Researcher: The target is a CheW-like domain-containing protein from Anaeromyxobacter.

Target sequence: MAEPASGPAERAPGAAPAAARHVVFRAGGERFALPLEAVREVVVPQPPYARVPRAPAAVRGAMNLRGRVVAVVELAPLVGLPPDALGPGQGHLLVLDRDRRGLGVWVASVLGVEPLAPPREGAFEPGRLDRGVAEVRGAAVTVLDADVLEARAAALFRSA

Starting nanobody, numbered sequentially: QVQLQESGGGLVQAGGSLRLSCAASGYTSSISAMGWYRQAPGKEREFVAAIYTYGYTNYADSVKGRFTISRDNAKNTVYLQMNSLKPEDTAVYYCAAMDRDDPNKLYWGQGTQVTVSS

Predicted structure:
């Protein structure tokens, strides 16, 4: 259910949810979105990265973000796409540091913040990463489940 | 390690309403999404509704417009408001919670019976 918005449009209970703000970005040649509230901040990656021993290839390493260690994990492999062909300081890092877990997801580019209509409904399944497809200015955008994304990224450090 | 307890089930006439509750206890910091499934006699368990951390909700087509899921994060409790109940909604309703660290793992409650009479 959409959260109440403050302002002149006082809402009756049960009104249709307003379009929620999403960070729209590219990875692996495709467009994706995450709820704005899921992204703590967007930063430019700052190489060189400290190596994380025994981490899978998708883990680029770790960087210092204002005194906190943040893992740098490529998004494209997490969604089943080939890695982006970017230099270490290119692209953007989406920090998903809810609960201060130190996780950054590296993407090719951030396209902006857009209001999105609720994504088309997909079947609810445990572990399903996509929440559905939305349209932004005529282009399809896959909306990702931020909790599942964060869990998949974190699992790279547990399962090795 | 996480326990889920459903309540609010019962017998209701068609067209009536019920509100189910599911309280989580134990290691609740490992819970991300919560939801409801149901199983009628002789049928497979089917998805009903889910609510995710950032407020997304999802409903089975058969319940859209009649059921509303909500969550009180402070109490680690999810609710299912069921309106305009039909006999085909008769089932055991199970609460489910998704593990934050292994989202392929669900915790399950013991279930609560909902019976809708004609």
């Amino acid at each position: 259910m959409a959260e109440p918005a403050s302002g002149p449009a006082e809402r009756a209970p049960g009104a249709a949810p307003a379009a929620a703000r999403h960070v729209v970005f590219r990875a692996g040649g495709e467009r994706f979105a995450l709820p704005l509230e899921a992204v703590r901040e967007v930063v430019v990656p700052q190489p060189p990265y400290a190596r994380v021993p025994r981490a899978p290839a998708a883990v680029r390493g770790a960087m210092n973000l204002r005194g906190r260690v943040v893992a740098v994990v490529e998004l494209a492999p997490l969604v089943g796409l080939p890695p982006d062909a970017l230099g270490p300081g290119q692209g953007h890092l989406l920090v998903l540091d809810r609960d201060r877990r130190g996780l950054g997801v590296w993407v090719a580019s951030v396209l902006g913040v857009e209001p999105l209509a609720p994504p088309r409904e997909g079947a609810f399944e445990p572990g399903r990463l996509d929440r559905g497809v939305a349209e932004v200015r005529g282009a399809a955008v896959t909306v990702l489940d931020a909790d599942v994304l964060e869990a998949r990224a974190a699992a790279l450090f547990r399962s090795a | 390690q996480v326990q889920l307890q459903e309540s609010g089930g019962g017998l209701v006439q068609a067209g009536g309403s019920l509100r189910l509750s599911c309280a989580a206890s134990g290691y609740t910091s490992s819970i991300s999404a919560m939801g409801w499934y149901r199983q009628a006699p002789g049928k497979e368990r089917e998805f009903v509704a889910a609510i995710y951390t950032y407020g997304y909700t999802n409903y089975a087509d058969s319940v859209k417009g009649r059921f509303t899921i909500s969550r009180d994060n402070a109490k680690n409790t999810v609710y299912l408001q069921m309106n305009s109940l039909k006999p085909e909604d008769t089932a055991v309703y199970y609460c489910a919670a998704m593990d934050r660290d292994d989202p392929n793992k669900l915790y399950w409650g013991q279930g609560t019976q909902v019976t809708v009479s004609s």

Modeller: All structures and outcomes here are computed predictions, with no binding measurements behind them.

Researcher: What do the binder swaps Asp101Ala and Asn104Ser do? In CDR3, Asp101 forms a salt bridge with target Arg101, and Asn104 grazes target Pro126 and Gly127.

Modeller: They are predicted to be neutral, so the starting nanobody remains the working design. Ala101 only brushes target Ala151, Ser104 keeps the faint contacts, and binder Arg100 loses its bridge to target Asp99. Neither salt bridge seems essential here.

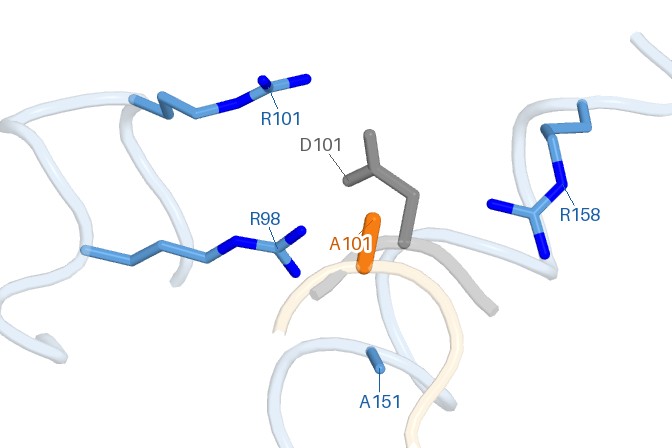
Asp101Ala is shown with the old side chain gray, the new one orange, and target Arg98, Arg101, Ala151 and Arg158 blue. Throughout, dashed lines are the polar contacts of just the one model drawn; the text counts only contacts that most of the models share.

Researcher: And Lys105Tyr, at a CDR3 position with no lasting target contact?

Modeller: It ranks higher and becomes the working design. Tyr105 has no steady partner either, so the contacts don't explain the gain.

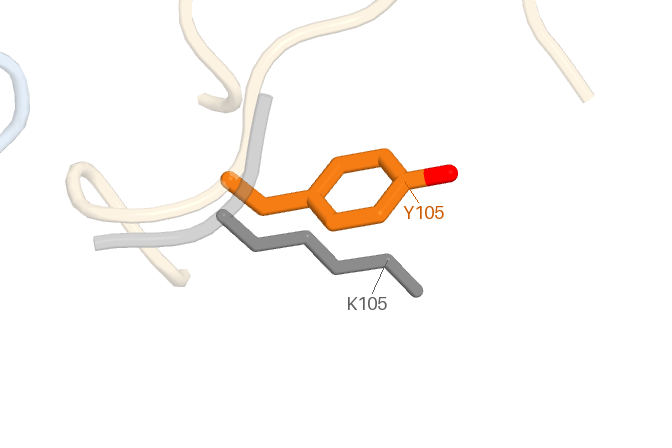
Lys105Tyr is shown with no target residue near enough to draw.

Researcher: What about Thr53Ile with Asp101Glu? Thr53, in CDR2, hydrogen-bonds to target Asp147, while Asp101 pairs with target Arg101.

Modeller: That design ranks far lower and is dropped. It has no reliable placement on the target. Isoleucine cannot make threonine's hydrogen bond and glutamate holds its charge farther out, so either could contribute.

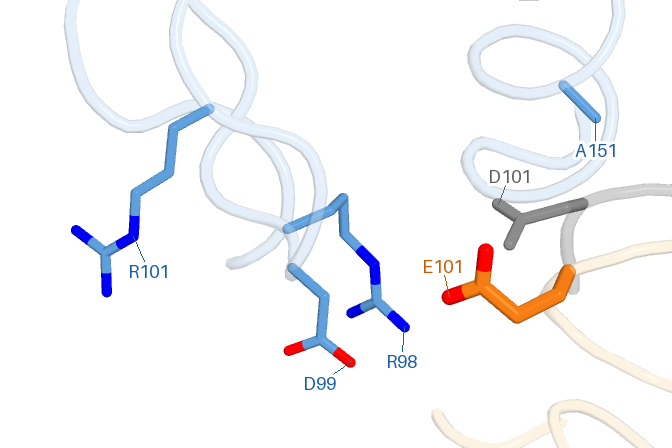
Asp101Glu is shown near target Arg98, Asp99 and Arg101.

Researcher: How do Tyr52Arg and Leu106Ile fare? Tyr52, in CDR2, lies against target Phe124 and Arg131, and Leu106, in CDR3, against target Phe124 and Pro126.

Modeller: They are predicted to be strongly deleterious and are discarded. The binding mode becomes uncertain. Arginine may repel target Arg131, and both swaps may disturb the packing around target Phe124.

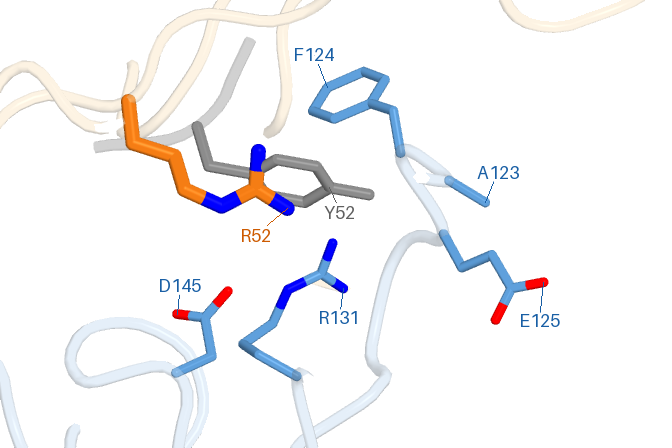
Tyr52Arg is shown with target Phe124, Arg131 and Asp145.

Researcher: What does Thr57Ile do? This CDR2 threonine has no consistent target contact.

Modeller: It ranks far worse, so the working design stands. No convincing complex emerges, which the contacts cannot account for.

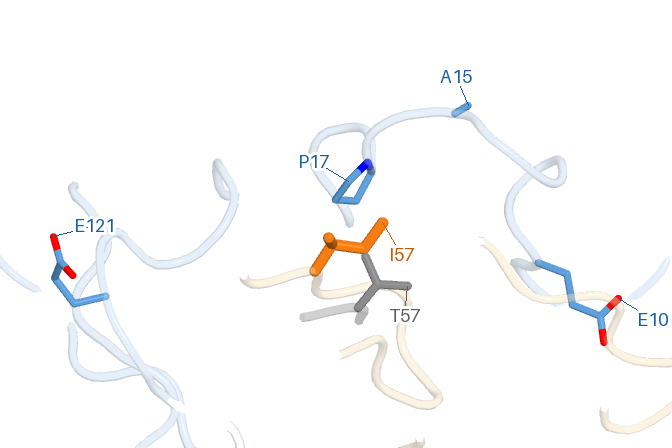
Thr57Ile is shown with target Glu10, Ala15, Pro17 and Glu121.

Researcher: And Ser29Trp with Thr53Phe? Ser29, in CDR1, has no regular partner, and Thr53 hydrogen-bonds to target Asp147.

Modeller: This is expected to be a stronger binder, and both swaps are kept. The nanobody shifts, with Phe53 against target Arg98, while Trp29 meets target Arg100 and makes a backbone hydrogen bond with target Arg98. Aromatic rings pack well against arginine's flat, charged end, which may explain the joint gain. Thr53's hydrogen bond appears replaceable.

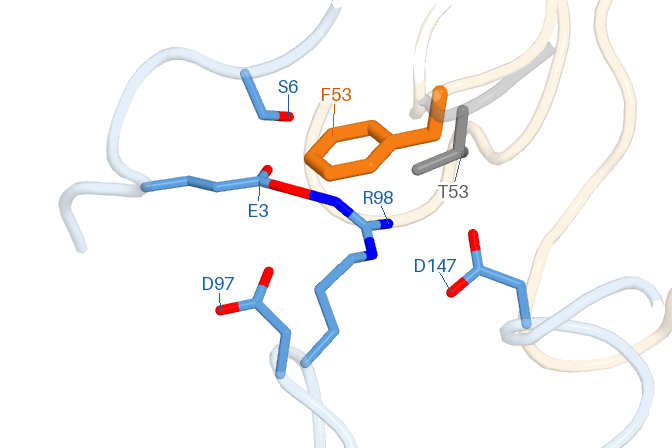
Thr53Phe is shown with target Asp97, Arg98 and Asp147.

Researcher: What if Phe53Thr comes with Met98Glu? Phe53 touches target Arg98, and Met98, in CDR3, rests on target Phe124 and Pro126.

Modeller: The design ranks far lower and is set aside. Its position on the target is unresolved. Threonine was tolerated earlier, so suspicion falls on placing a charge beside nonpolar residues, though glutamate's effect isn't isolated.

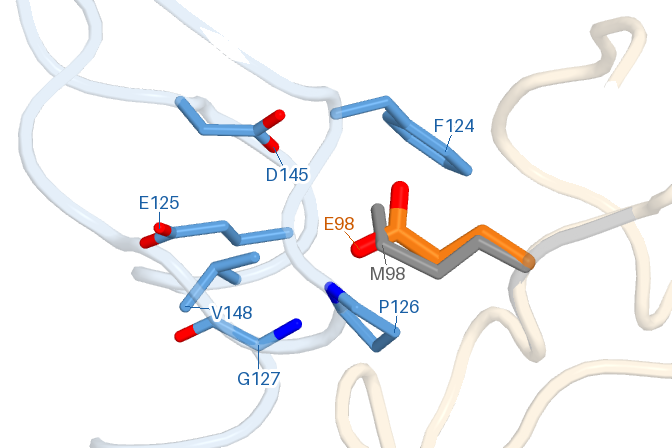
Met98Glu is laid onto the earlier design's pose, near target Phe124, Pro126 and Asp145.

Researcher: How does Thr57Ile behave in the current working design, where Thr57 still lacks a steady partner?

Modeller: It ranks worse and is not kept. Ile57 makes no lasting contact either, leaving the cause unclear.

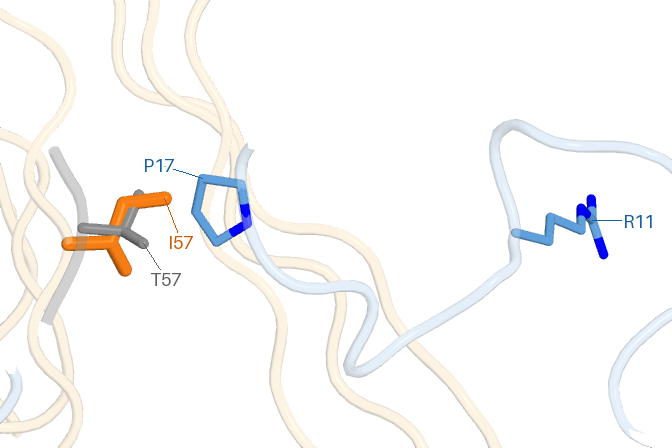
Thr57Ile is shown with target Arg11 and Pro17.

Researcher: What about Tyr27Thr and Asn58Ile? Tyr27, in CDR1, hydrogen-bonds to target Arg100, and Asn58, in CDR2, to the backbone of target Glu121 and Gly122.

Modeller: A much weaker binder is expected, and neither swap stays. The nanobody finds no dependable pose. Isoleucine's side chain cannot hydrogen-bond and threonine has less reach than tyrosine, so both anchors may be lost.

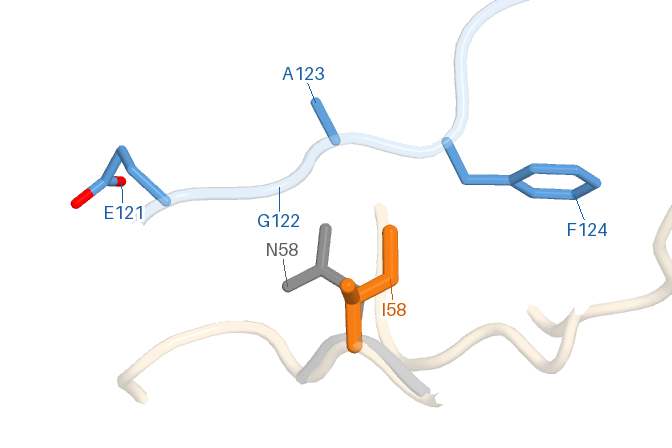
Asn58Ile is shown beside target Glu121 through Phe124.

Researcher: And Tyr56Phe with Met98Gln? Tyr56, in CDR2, hydrogen-bonds to target His22 and also contacts target Pro35, Pro119 and Arg131. Met98 lies on target Phe124 and Pro126.

Modeller: Together they rank far worse and are rejected. No trustworthy arrangement is predicted. Removing tyrosine's hydroxyl, bringing a polar amide to a nonpolar patch, or both could be responsible.

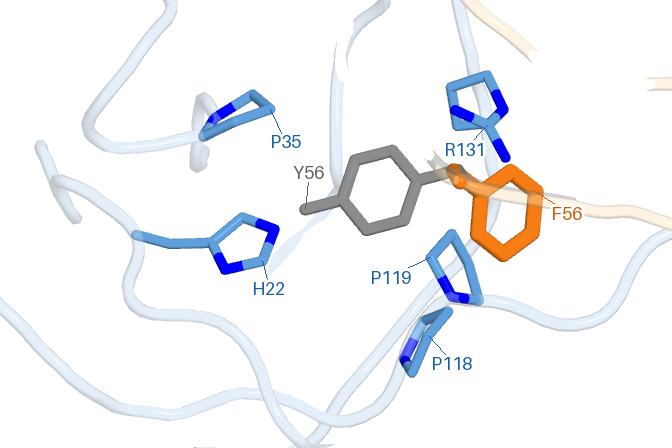
Tyr56Phe is laid onto the earlier design's pose, near target His22, Pro35 and Arg131.

Researcher: What happens with Tyr52Arg and Asp101Phe? Tyr52 contacts target Phe124 and Arg131, while Asp101 bridges to target Arg101 but sits near the like-charged target Glu150.

Modeller: The pair is predicted to be strongly deleterious, leaving the working design unchanged. In a shifted pose, Arg52 gains a salt bridge to target Asp145 but lies close to target Arg131. Phe101 trades its bridge for packing against target Arg101 and Ala154. Charge repulsion and lost hydrogen bonds at binder Trp29 and Tyr54 may outweigh the new contacts.

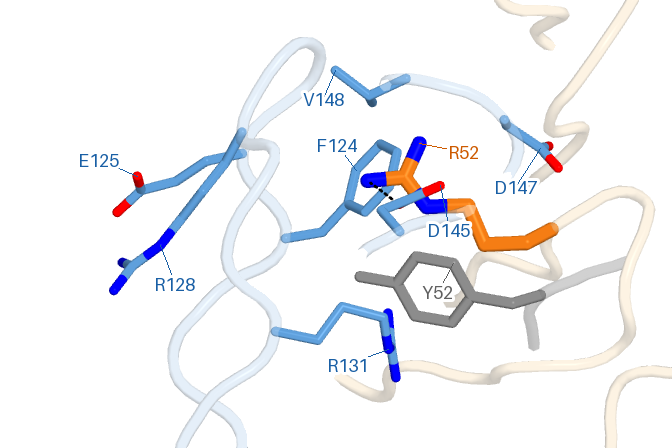
Tyr52Arg is shown with target Phe124, Arg131, Asp145 and Asp147.

Researcher: How about Ser32Pro with Thr57Ile? Ser32, in CDR1, touches target Asp147, and Thr57 has no stable contact.

Modeller: This ranks better and becomes the working design. Pro32 still meets target Asp147, while Ile57 only skims target Glu121 and Arg131. The pose moves, rearranging hydrogen bonds around target Arg98. Proline may stiffen CDR1 helpfully: isoleucine alone was unfavorable, so the gain seems to need proline or the combination.

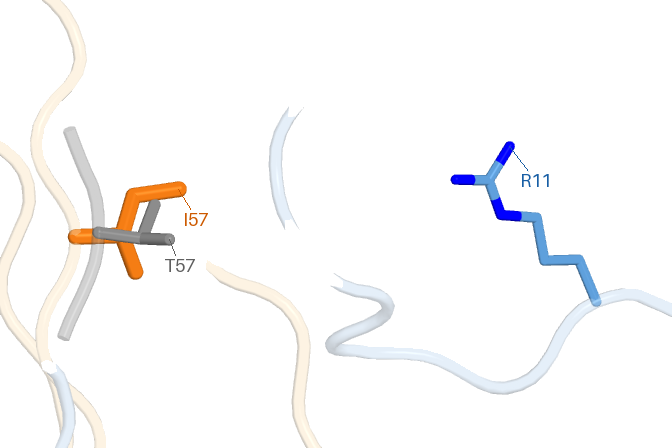
Thr57Ile is shown with target Arg11.

Researcher: And Ile31Leu with Asn104Ser? Ile31, in CDR1, has no steady partner, and Asn104 lightly brushes target Pro126 and Gly127.

Modeller: They are predicted to be beneficial, and both carry forward. Leu31 just reaches target Arg98, and Ser104 keeps the same light touch. The pose shifts and sheds hydrogen bonds to target Arg98 and Asp99, so the contacts offer no clear explanation.

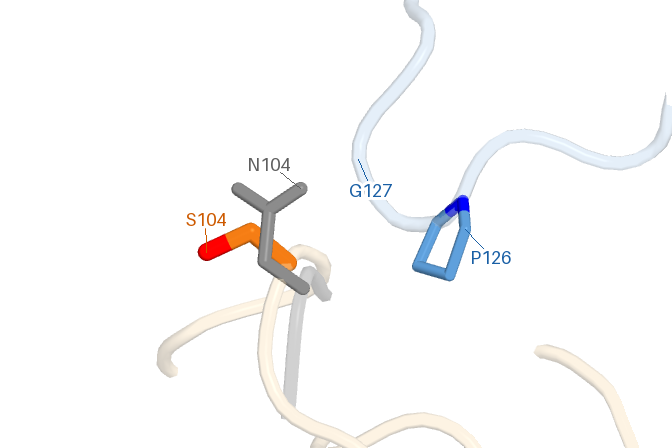
Asn104Ser is shown with target Pro126 and Gly127.

Researcher: What do Tyr59Asp and Met98Ala do? Tyr59, in CDR2, grazes target Glu121, and Met98 rests against target Phe124 and Pro126.

Modeller: The result ranks higher and takes over as the working design. Asp59 forms a salt bridge with target Arg120, and Ala98 keeps contact with target Pro126. As the pose adjusts, binder Ala33 meets target Phe124 and binder Ile57 meets target Arg120. The new charge pair, the room left by a smaller nonpolar residue, or both may help.

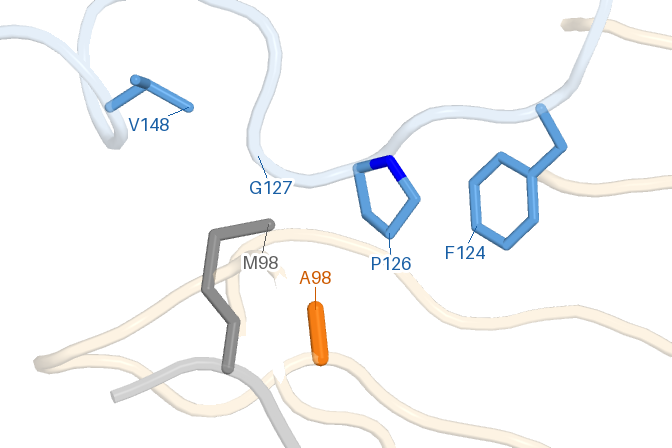
Met98Ala is shown with target Phe124, Pro126, Gly127 and Val148.

Researcher: What about Ala98Arg alone, where the alanine touches target Pro126?

Modeller: It is expected to be a far weaker binder, so alanine stays. No well-defined complex is predicted, probably because a long, charged side chain suits this nonpolar patch poorly.

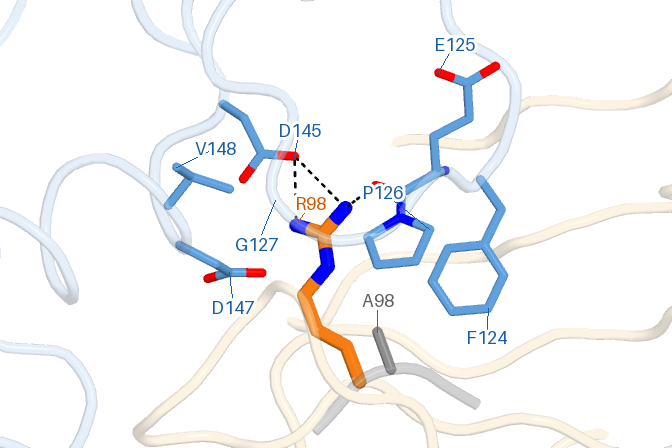
Ala98Arg is shown with target Phe124, Pro126, Asp145 and Val148.

Researcher: And Asn58Lys with Ala98Ser? Asn58 now hydrogen-bonds to the backbone of target Arg120, and Ala98 sits against target Pro126.

Modeller: That design ranks much lower and is not adopted. In an altered pose, Lys58 bonds to the backbone of target Glu121 and touches target Ala123, while Ser98 scarcely reaches target Pro126. The longer lysine may displace the binder, or serine may be too polar.

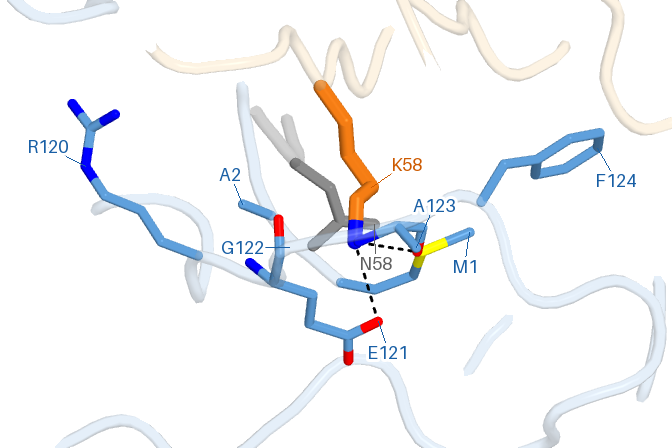
Asn58Lys is shown beside target Arg120 through Phe124.

Researcher: Which design is best overall?

Modeller: The one carrying Ser29Trp, Ile31Leu, Ser32Pro, Thr53Phe, Thr57Ile, Tyr59Asp, Met98Ala, Asn104Ser and Lys105Tyr. It ranks far higher than the start, with a confidently predicted interface.

Its sequence: QVQLQESGGGLVQAGGSLRLSCAASGYTWSLPAMGWYRQAPGKEREFVAAIYFYGYINDADSVKGRFTISRDNAKNTVYLQMNSLKPEDTAVYYCAAADRDDPSYLYWGQGTQVTVSS

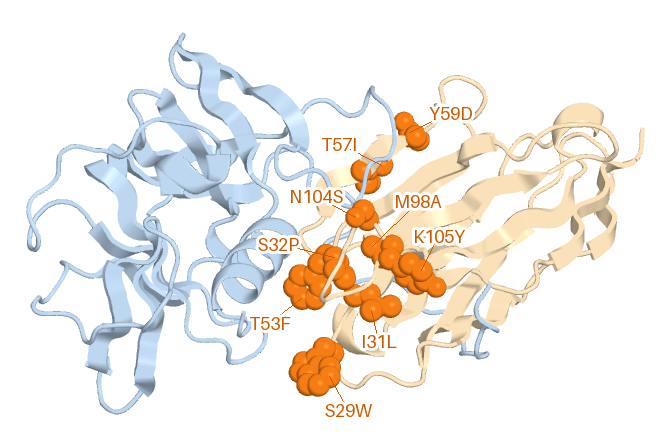
The whole final complex is shown with the target pale blue, the binder pale orange and side chains that differ from the start as orange spheres.

Researcher: What does this target want from a binder?

Modeller: The predictions favor aromatic and small nonpolar side chains around target Phe124, supplied by binder Ala33, Tyr37, Phe47, Ala50 and Tyr52. CDR2 carries much of the rest: Phe53 against target Arg98, Tyr54 and Tyr56 around target Pro35, Tyr56's hydroxyl at target His22, and Asn58 and Asp59 engaging the backbone and charge of target Arg120. Binder Pro32 meets target Asp147, while nonpolar Ala98, Pro103 and Leu106 in CDR3 cover target Pro126, Val148 and Ala151.

They disfavor arginine at binder position 98 and isoleucine introduced alone at 57. On the less certain evidence of paired swaps, they also disfavor other polar or charged residues at 98, arginine at 52, and replacing Tyr56 or Asn58.